# Nanobody design against Spiroplasma glucosamine-6-phosphate deaminase

The target is glucosamine-6-phosphate deaminase from Spiroplasma, an enzyme of amino sugar metabolism.

Target sequence: MTTFNLDEYVGLEPTHLQSYRYFMNEKLFDHLNIDKNHTYVPLGTGDYVAGAKEYDALIAKAGGIDLQLLGVGTNGHVGFNEPLADFNSLTGVVDLVETTIQANARFFASANEVPKQAVSMGIKSILNAKKIILIANGSNKAQAIKQLVEGEINNLWPCTALQMHQDVTVVVDKTAAGLLQSHGININ

The site lies toward the target's C-terminus and combines short helical stretches, a strand and neighbouring loops. The binder is a nanobody.

Starting binder sequence: EVQLVESGGGVVQPGGSLRLSCAASGFLVGDHTMYWYRQAAGIERELIAAIYRSGSTQYVDSVKGRFTISRDNSENTMYLQMNSLRAEDTGLYYCATILYDSRRGFVRYWGQGTLVTVSS

The predicted pose of the binder on its target:
Amino acid sequence: MTTFNLDEYVGLEPTHLQSYRYFMNEKLFDHLNIDKNHTYVPLGTGDYVAGAKEYDALIAKAGGIDLQLLGVGTNGHVGFNEPLADFNSLTGVVDLVETTIQANARFFASANEVPKQAVSMGIKSILNAKKIILIANGSNKAQAIKQLVEGEINNLWPCTALQMHQDVTVVVDKTAAGLLQSHGININ
Amino acid sequence: EVQLVESGGGVVQPGGSLRLSCAASGFLVGDHTMYWYRQAAGIERELIAAIYRSGSTQYVDSVKGRFTISRDNSENTMYLQMNSLRAEDTGLYYCATILYDSRRGFVRYWGQGTLVTVSS
Repeated sequence: MTTFNLDEYVGLEPTHLQSYRYFMNEKLFDHLNIDKNHTYVPLGTGDYVAGAKEYDALIAKAGGIDLQLLGVGTNGHVGFNEPLADFNSLTGVVDLVETTIQANARFFASANEVPKQAVSMGIKSILNAKKIILIANGSNKAQAIKQLVEGEINNLWPCTALQMHQDVTVVVDKTAAGLLQSHGININ
Repeated sequence: EVQLVESGGGVVQPGGSLRLSCAASGFLVGDHTMYWYRQAAGIERELIAAIYRSGSTQYVDSVKGRFTISRDNSENTMYLQMNSLRAEDTGLYYCATILYDSRRGFVRYWGQGTLVTVSS
């Protein structure tokens, strides 16, 4: 089984307690019978700009992503593709929004240790997956889900790019669906 | 049962026109975003046009100004008027929408496609 994570903070070594590599090892990979040499997270240190470009090539060499699992932010972001993201973006370095920087600050000893950038799969990199499942729970997601399902495709709500994908499933609880006006389908 | 049935494809010379239809059943086209996709040989399906519940439309650059998406809610049918056709417009054309499925959530539904061939 080969896995590819969406993102990693710039400036954090893979062993840092706040890195996505550490989180994934701690919470998932260490508890599975998996070859960690086939678990990939974008590189956040060293030549991470070149590493970001190599990440897309590594995905392509592995035959692409068969299934991409996504969450969604309250503002419609996916990965670190924030409002106004370029829908043609590949994996690259992105600046974190101030609310994310502030939310992260409590996990670091000083303000200058708080990541300001991440390496994230871009919207195009995400859309290259064969199938996408987006999962959202809670009423704080309802506006983003309304935009995704019923809204116009536009980069003010990055999740709306998923309307362009040929095989997307959106799984929501009732509260996350609470602003949808869509009528159900008749099933038989 | 949800069904989407495309028609209107055919063989046409460059510069010609075709009008595709997408007849829908099991849901109302006016209540949902409706899409046209196309698939050229060896390429994944690509979105080319959308018509939103509001009636607003959106097109990819390669068809903007040449193609017009529209719908007739009384006939529960969506259309794609294709003008100034080019060889690169050759492919299978699919209509699609996103609908709720009680077992799977909101999923995309497809027609079977109608073939457009633009050849000299």

Residues are numbered sequentially along each chain, not by an antibody scheme. The target offers backbone groups and acidic side chains from V149 to I153, a largely polar stretch from Q163 to Q166, and a hydrophobic patch around V149, V172 and L180. Every structure and outcome here is computed, and none has been confirmed by experiment.

## 1. G26->A

The change G26->A in CDR1 leaves predicted affinity about the same. Neither glycine nor alanine makes a lasting contact with the target, so the added methyl group apparently has nothing to engage. The starting design is kept.

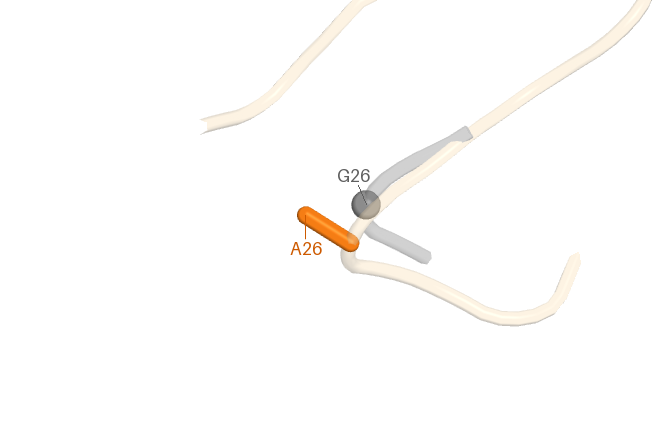
G26->A has no target residue near enough to draw; close-ups show the old side chain in gray, the new one in orange and target residues in blue. Throughout, dashed lines are the polar contacts of just the one model drawn; some don't hold up in repeat predictions, and the text doesn't count them.

## 2. T33->N

T33->N in CDR1 is predicted to strengthen binding. Threonine only grazes the target's V149, E150 and Q163. Asparagine hydrogen-bonds to Q163 and to the backbone of V149 and G151, and rests against E150. The binder's Y52 also gains contact with target I153.

An amide reaches farther than threonine's hydroxyl and has separate donor and acceptor groups, which probably suits this polar spot. This variant becomes the best design so far.

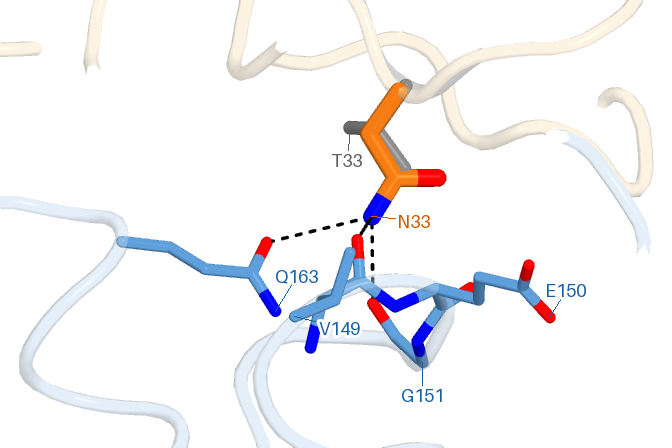
T33->N with target residues V149, E150, G151 and Q163.

## 3. R53->S

With R53->S in CDR2, predicted affinity is lower. Arginine hydrogen-bonds to target Q181, whereas serine merely brushes E150, and the binder's N33 loses its own contact with E150. Serine is probably too short to reach Q181. R53 stays.

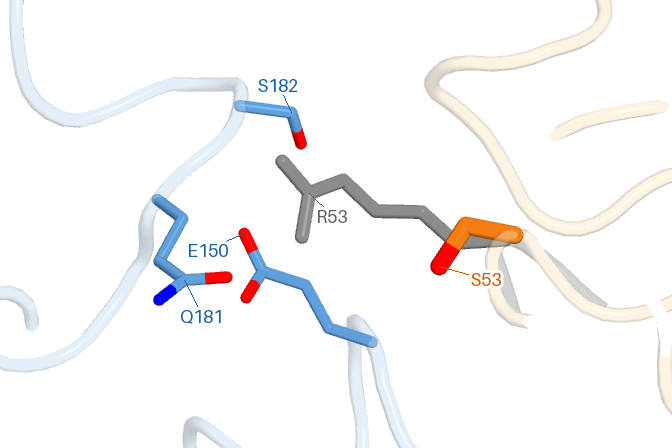
R53->S with target residues E150, Q181 and S182.

## 4. F106->Y

F106->Y in CDR3 makes little difference to the modelled interface. Phenylalanine lies against the target's V149, V170, V172, L180, H183 and I185, and its backbone hydrogen-bonds to that of V170. Tyrosine keeps this bond and most of the packing, though not with V170 or I185. Either ring seems acceptable to the patch, and F106 is retained.

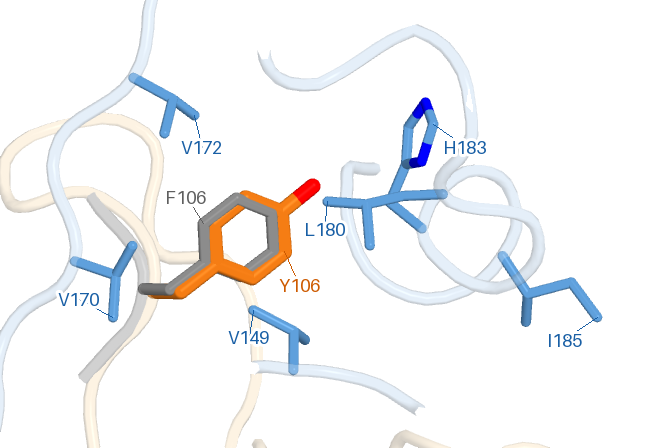
F106->Y among target residues V149, V170, V172, L180, H183 and I185.

## 5. Y52->R, Q58->W and F106->P

This variant combines Y52->R and Q58->W in CDR2 with F106->P in CDR3, and is predicted to bind far more weakly. It cannot be placed reliably on the target, so its contacts are unknown.

Beforehand, Y52 covers target G151 to I153, both Y52 and Q58 hydrogen-bond to the I153 backbone, and F106 fills the hydrophobic patch. Proline lacks both an aromatic ring and a backbone NH for strand pairing, but any of the changes could be responsible. None is kept.

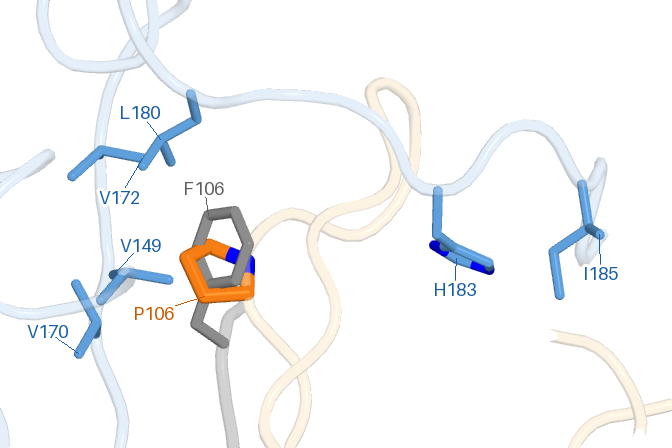
F106->P with target residues V149, V170, V172, L180, H183 and I185.

## 6. Y35->N

The modelled interface deteriorates with Y35->N in CDR1. Tyrosine both leans on target Q163 and hydrogen-bonds to it, while asparagine, presumably too short, finds no stable partner. The binder's Y52 also loses contact with target I153. Y35 stays.

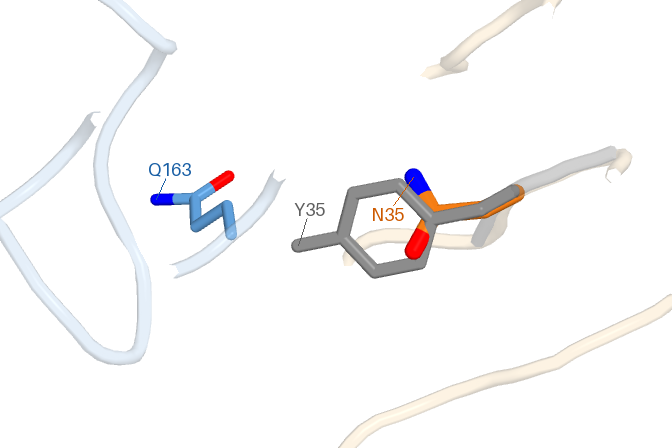
Y35->N beside target residue Q163.

## 7. D101->N, F106->Y and R108->L

Together, the CDR3 changes D101->N, F106->Y and R108->L leave predicted binding essentially unchanged. Position 101 has no persistent target contact in either form. Y106 keeps the backbone bond to target V170 but covers only V172 and L180. Leucine gives up arginine's hydrogen bonds to the backbone of target Q163 and H165, yet still lies against Q166. Elsewhere, binder Y52 and Y100 lose contact with target I153 and I185, respectively.

The hydrogen bonds from position 108 may therefore be dispensable, although the other changes could mask a cost. The variant is not carried forward.

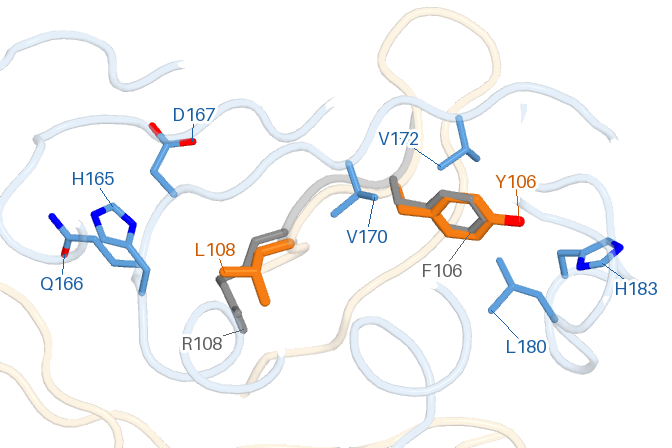
F106->Y and R108->L with target residues including H165, Q166, V170, V172 and L180.

## 8. Y52->R

On its own, Y52->R is predicted to weaken binding greatly. Tyrosine lies along target G151, E152 and I153, whereas the arginine variant has no dependable bound arrangement. This loop may need a flat ring more than a flexible positive charge, despite its acidic residues. This change could be enough to explain variant 5, though that does not clear the other two. Y52 is kept.

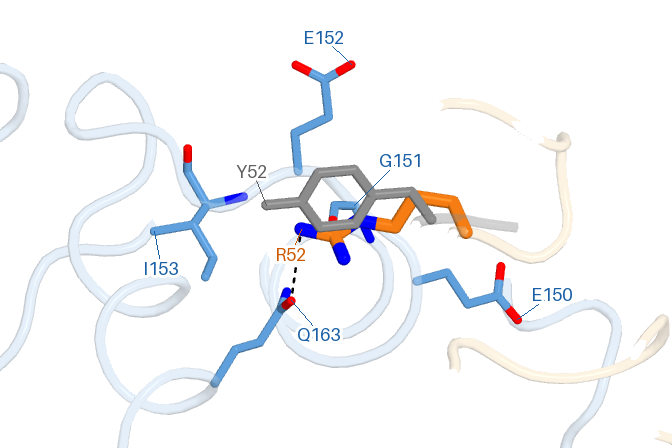
Y52->R with target residues E150, G151, E152, I153 and Q163.

## 9. N33->T, Y52->F and R108->K

With N33->T, Y52->F and R108->K, one in each CDR, the nanobody is predicted to bind more tightly. Threonine gives up asparagine's hydrogen bonds and again only skims the target. Phenylalanine stays against target G151 and E152 but loses tyrosine's packing and hydrogen bond with I153. Lysine reproduces arginine's bonds to the backbone of target Q163 and H165 and its contact with Q166.

The contacts do not explain the gain. Since N33->T reverses an earlier improvement, the benefit probably comes from Y52->F, R108->K or both. This is now the best design so far.

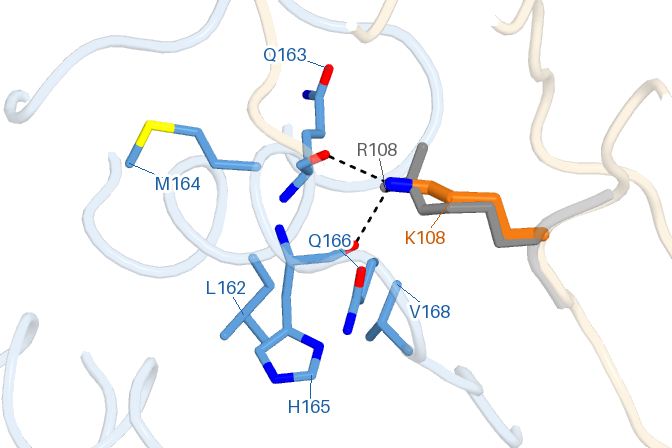
R108->K with target residues L162 to Q166 and V168.

## 10. Q58->V

Predicted affinity is much lower after Q58->V in CDR2. Glutamine touches target I153 and hydrogen-bonds to its backbone, while valine makes no lasting contact. Binder F106 also loses target I185, and new contacts from F52 to target I153 and from S54 to target E152 do not compensate. Valine likely lacks both the reach and the polar group that this stretch of backbone calls for. Q58 stays.

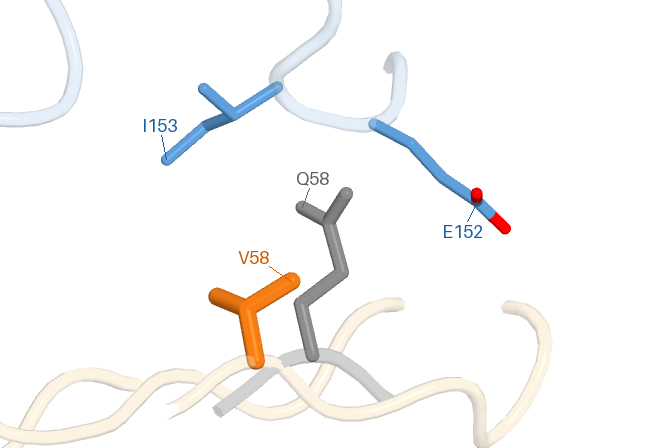
Q58->V beside target residues E152 and I153.

## 11. T33->W, Y35->S and Q58->T

Combining T33->W and Y35->S in CDR1 with Q58->T in CDR2 is predicted to weaken binding severely. No trustworthy placement emerges from which to read new contacts. Tryptophan may crowd the space beside target V149, E150 and Q163, while serine and threonine may fall short of the bonds that Y35 makes to Q163 and Q58 to I153. These effects cannot be separated, and all three changes are dropped.

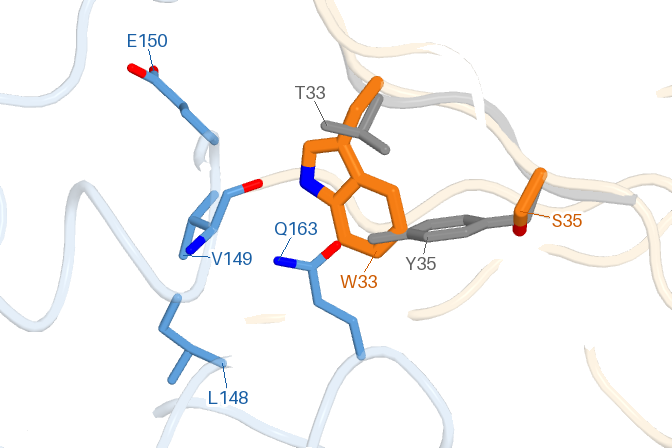
T33->W and Y35->S, laid onto the earlier design's pose, with target residues L148, V149, E150 and Q163.

## 12. T33->N

When T33->N is made alongside F52 and K108, the modelled interface improves. In place of threonine's glancing contacts, asparagine sits against target E150 and hydrogen-bonds to Q163 and the G151 backbone. Nearby, binder F52 shifts from target G151 to I153, R53 meets E150, and S54 bonds to E152, although F106 loses its packing with V170 and I185.

A gain in two backgrounds supports the idea that the amide fits this spot. The variant becomes the best design so far.

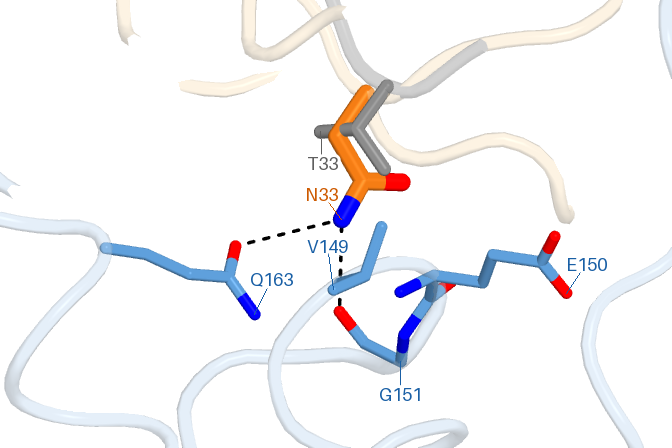
T33->N facing target residues V149, E150, G151 and Q163.

## 13. K108->Y

The K108->Y variant, altered in CDR3, is predicted to bind much more weakly. Tyrosine preserves the hydrogen bonds to the backbone of target Q163 and H165 but no longer rests on Q166. Binder Y37 loses its bond to the target's M164 backbone and touches H165, R53 leaves target E150, and D31 and H32 pick up target S182.

These scattered shifts suggest that the rigid ring alters how the nanobody sits, a cost that the preserved bonds do not offset. K108 stays.

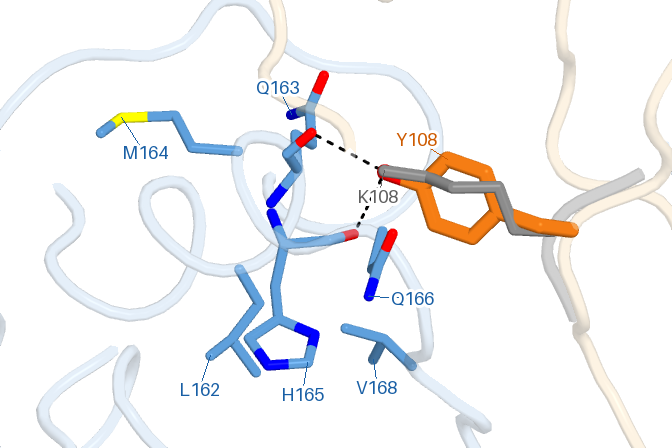
K108->Y with target residues L162 to Q166 and V168.

## 14. N33->A

N33->A in CDR1 lowers predicted affinity sharply. Alanine keeps none of asparagine's contacts with target E150, G151 and Q163. Binder R53 also lets go of target E150 and Q181, and S54 of E152, while F52 and F106 regain G151 and I185, respectively. Asparagine thus appears to help position CDR2 as well as making its own bonds, and it is retained.

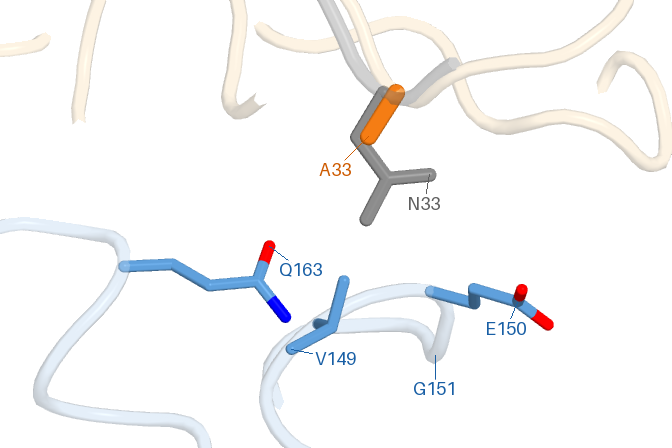
N33->A with target residues V149, E150, G151 and Q163.

## 15. D31->S

Predicted binding holds level with D31->S in CDR1. Although D31 contacts target H183 in the starting design, it has no steady partner in the best design so far. S31 adds a backbone hydrogen bond with target S182, which seems to count for little. The change is not kept.

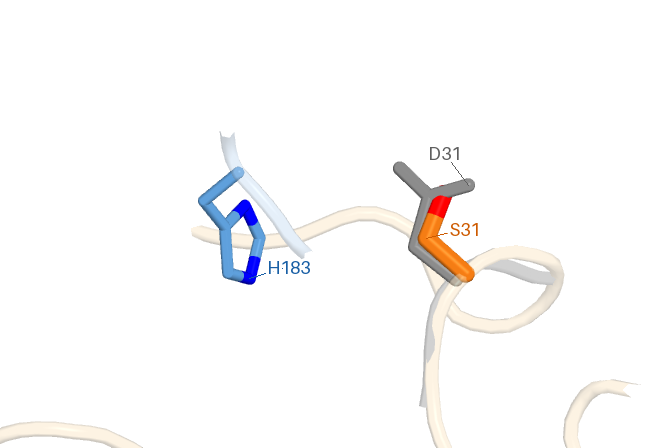
D31->S near target residue H183.

## The final design and what the target wants

The best design overall is variant 12, which differs from the start by T33->N, Y52->F and R108->K. It is predicted to bind far more tightly than the starting nanobody, and its interface is modelled with confidence.

Final binder sequence: EVQLVESGGGVVQPGGSLRLSCAASGFLVGDHNMYWYRQAAGIERELIAAIFRSGSTQYVDSVKGRFTISRDNSENTMYLQMNSLRAEDTGLYYCATILYDSRRGFVKYWGQGTLVTVSS

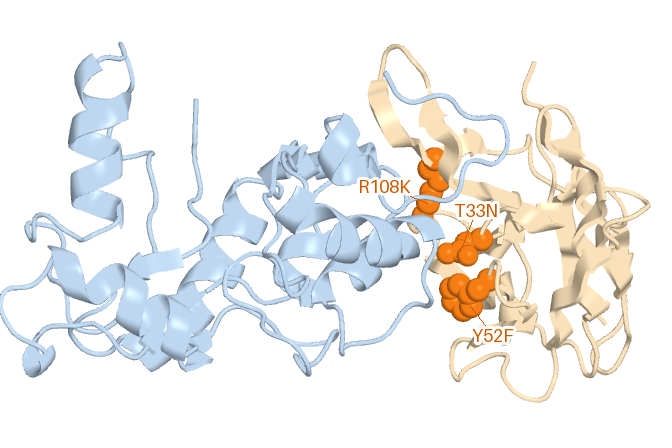
The final complex, with the target in pale blue, the binder in pale orange and the side chains that differ from the start as orange spheres.

The predictions favor polar side chains long enough to reach their partners: N33 for target G151 and Q163, Y35 for Q163, R53 for Q181, and Q58 for the I153 backbone. They also favor aromatic rings at binder position 52, against the loop around target E152, and at 106, where phenylalanine or tyrosine covers the hydrophobic patch and pairs with the V170 backbone. Position 108 appears to suit a non-aromatic chain that lies against target Q166, with lysine in the best design.

Positions 26 and 31 tolerate the small changes tried. The predictions argue against shortening the side chains at 33, 35, 53 or 58, and against arginine at 52 or tyrosine at 108. Tryptophan at 33 or 58 and proline at 106 are suspect, but appear only in combination with other changes.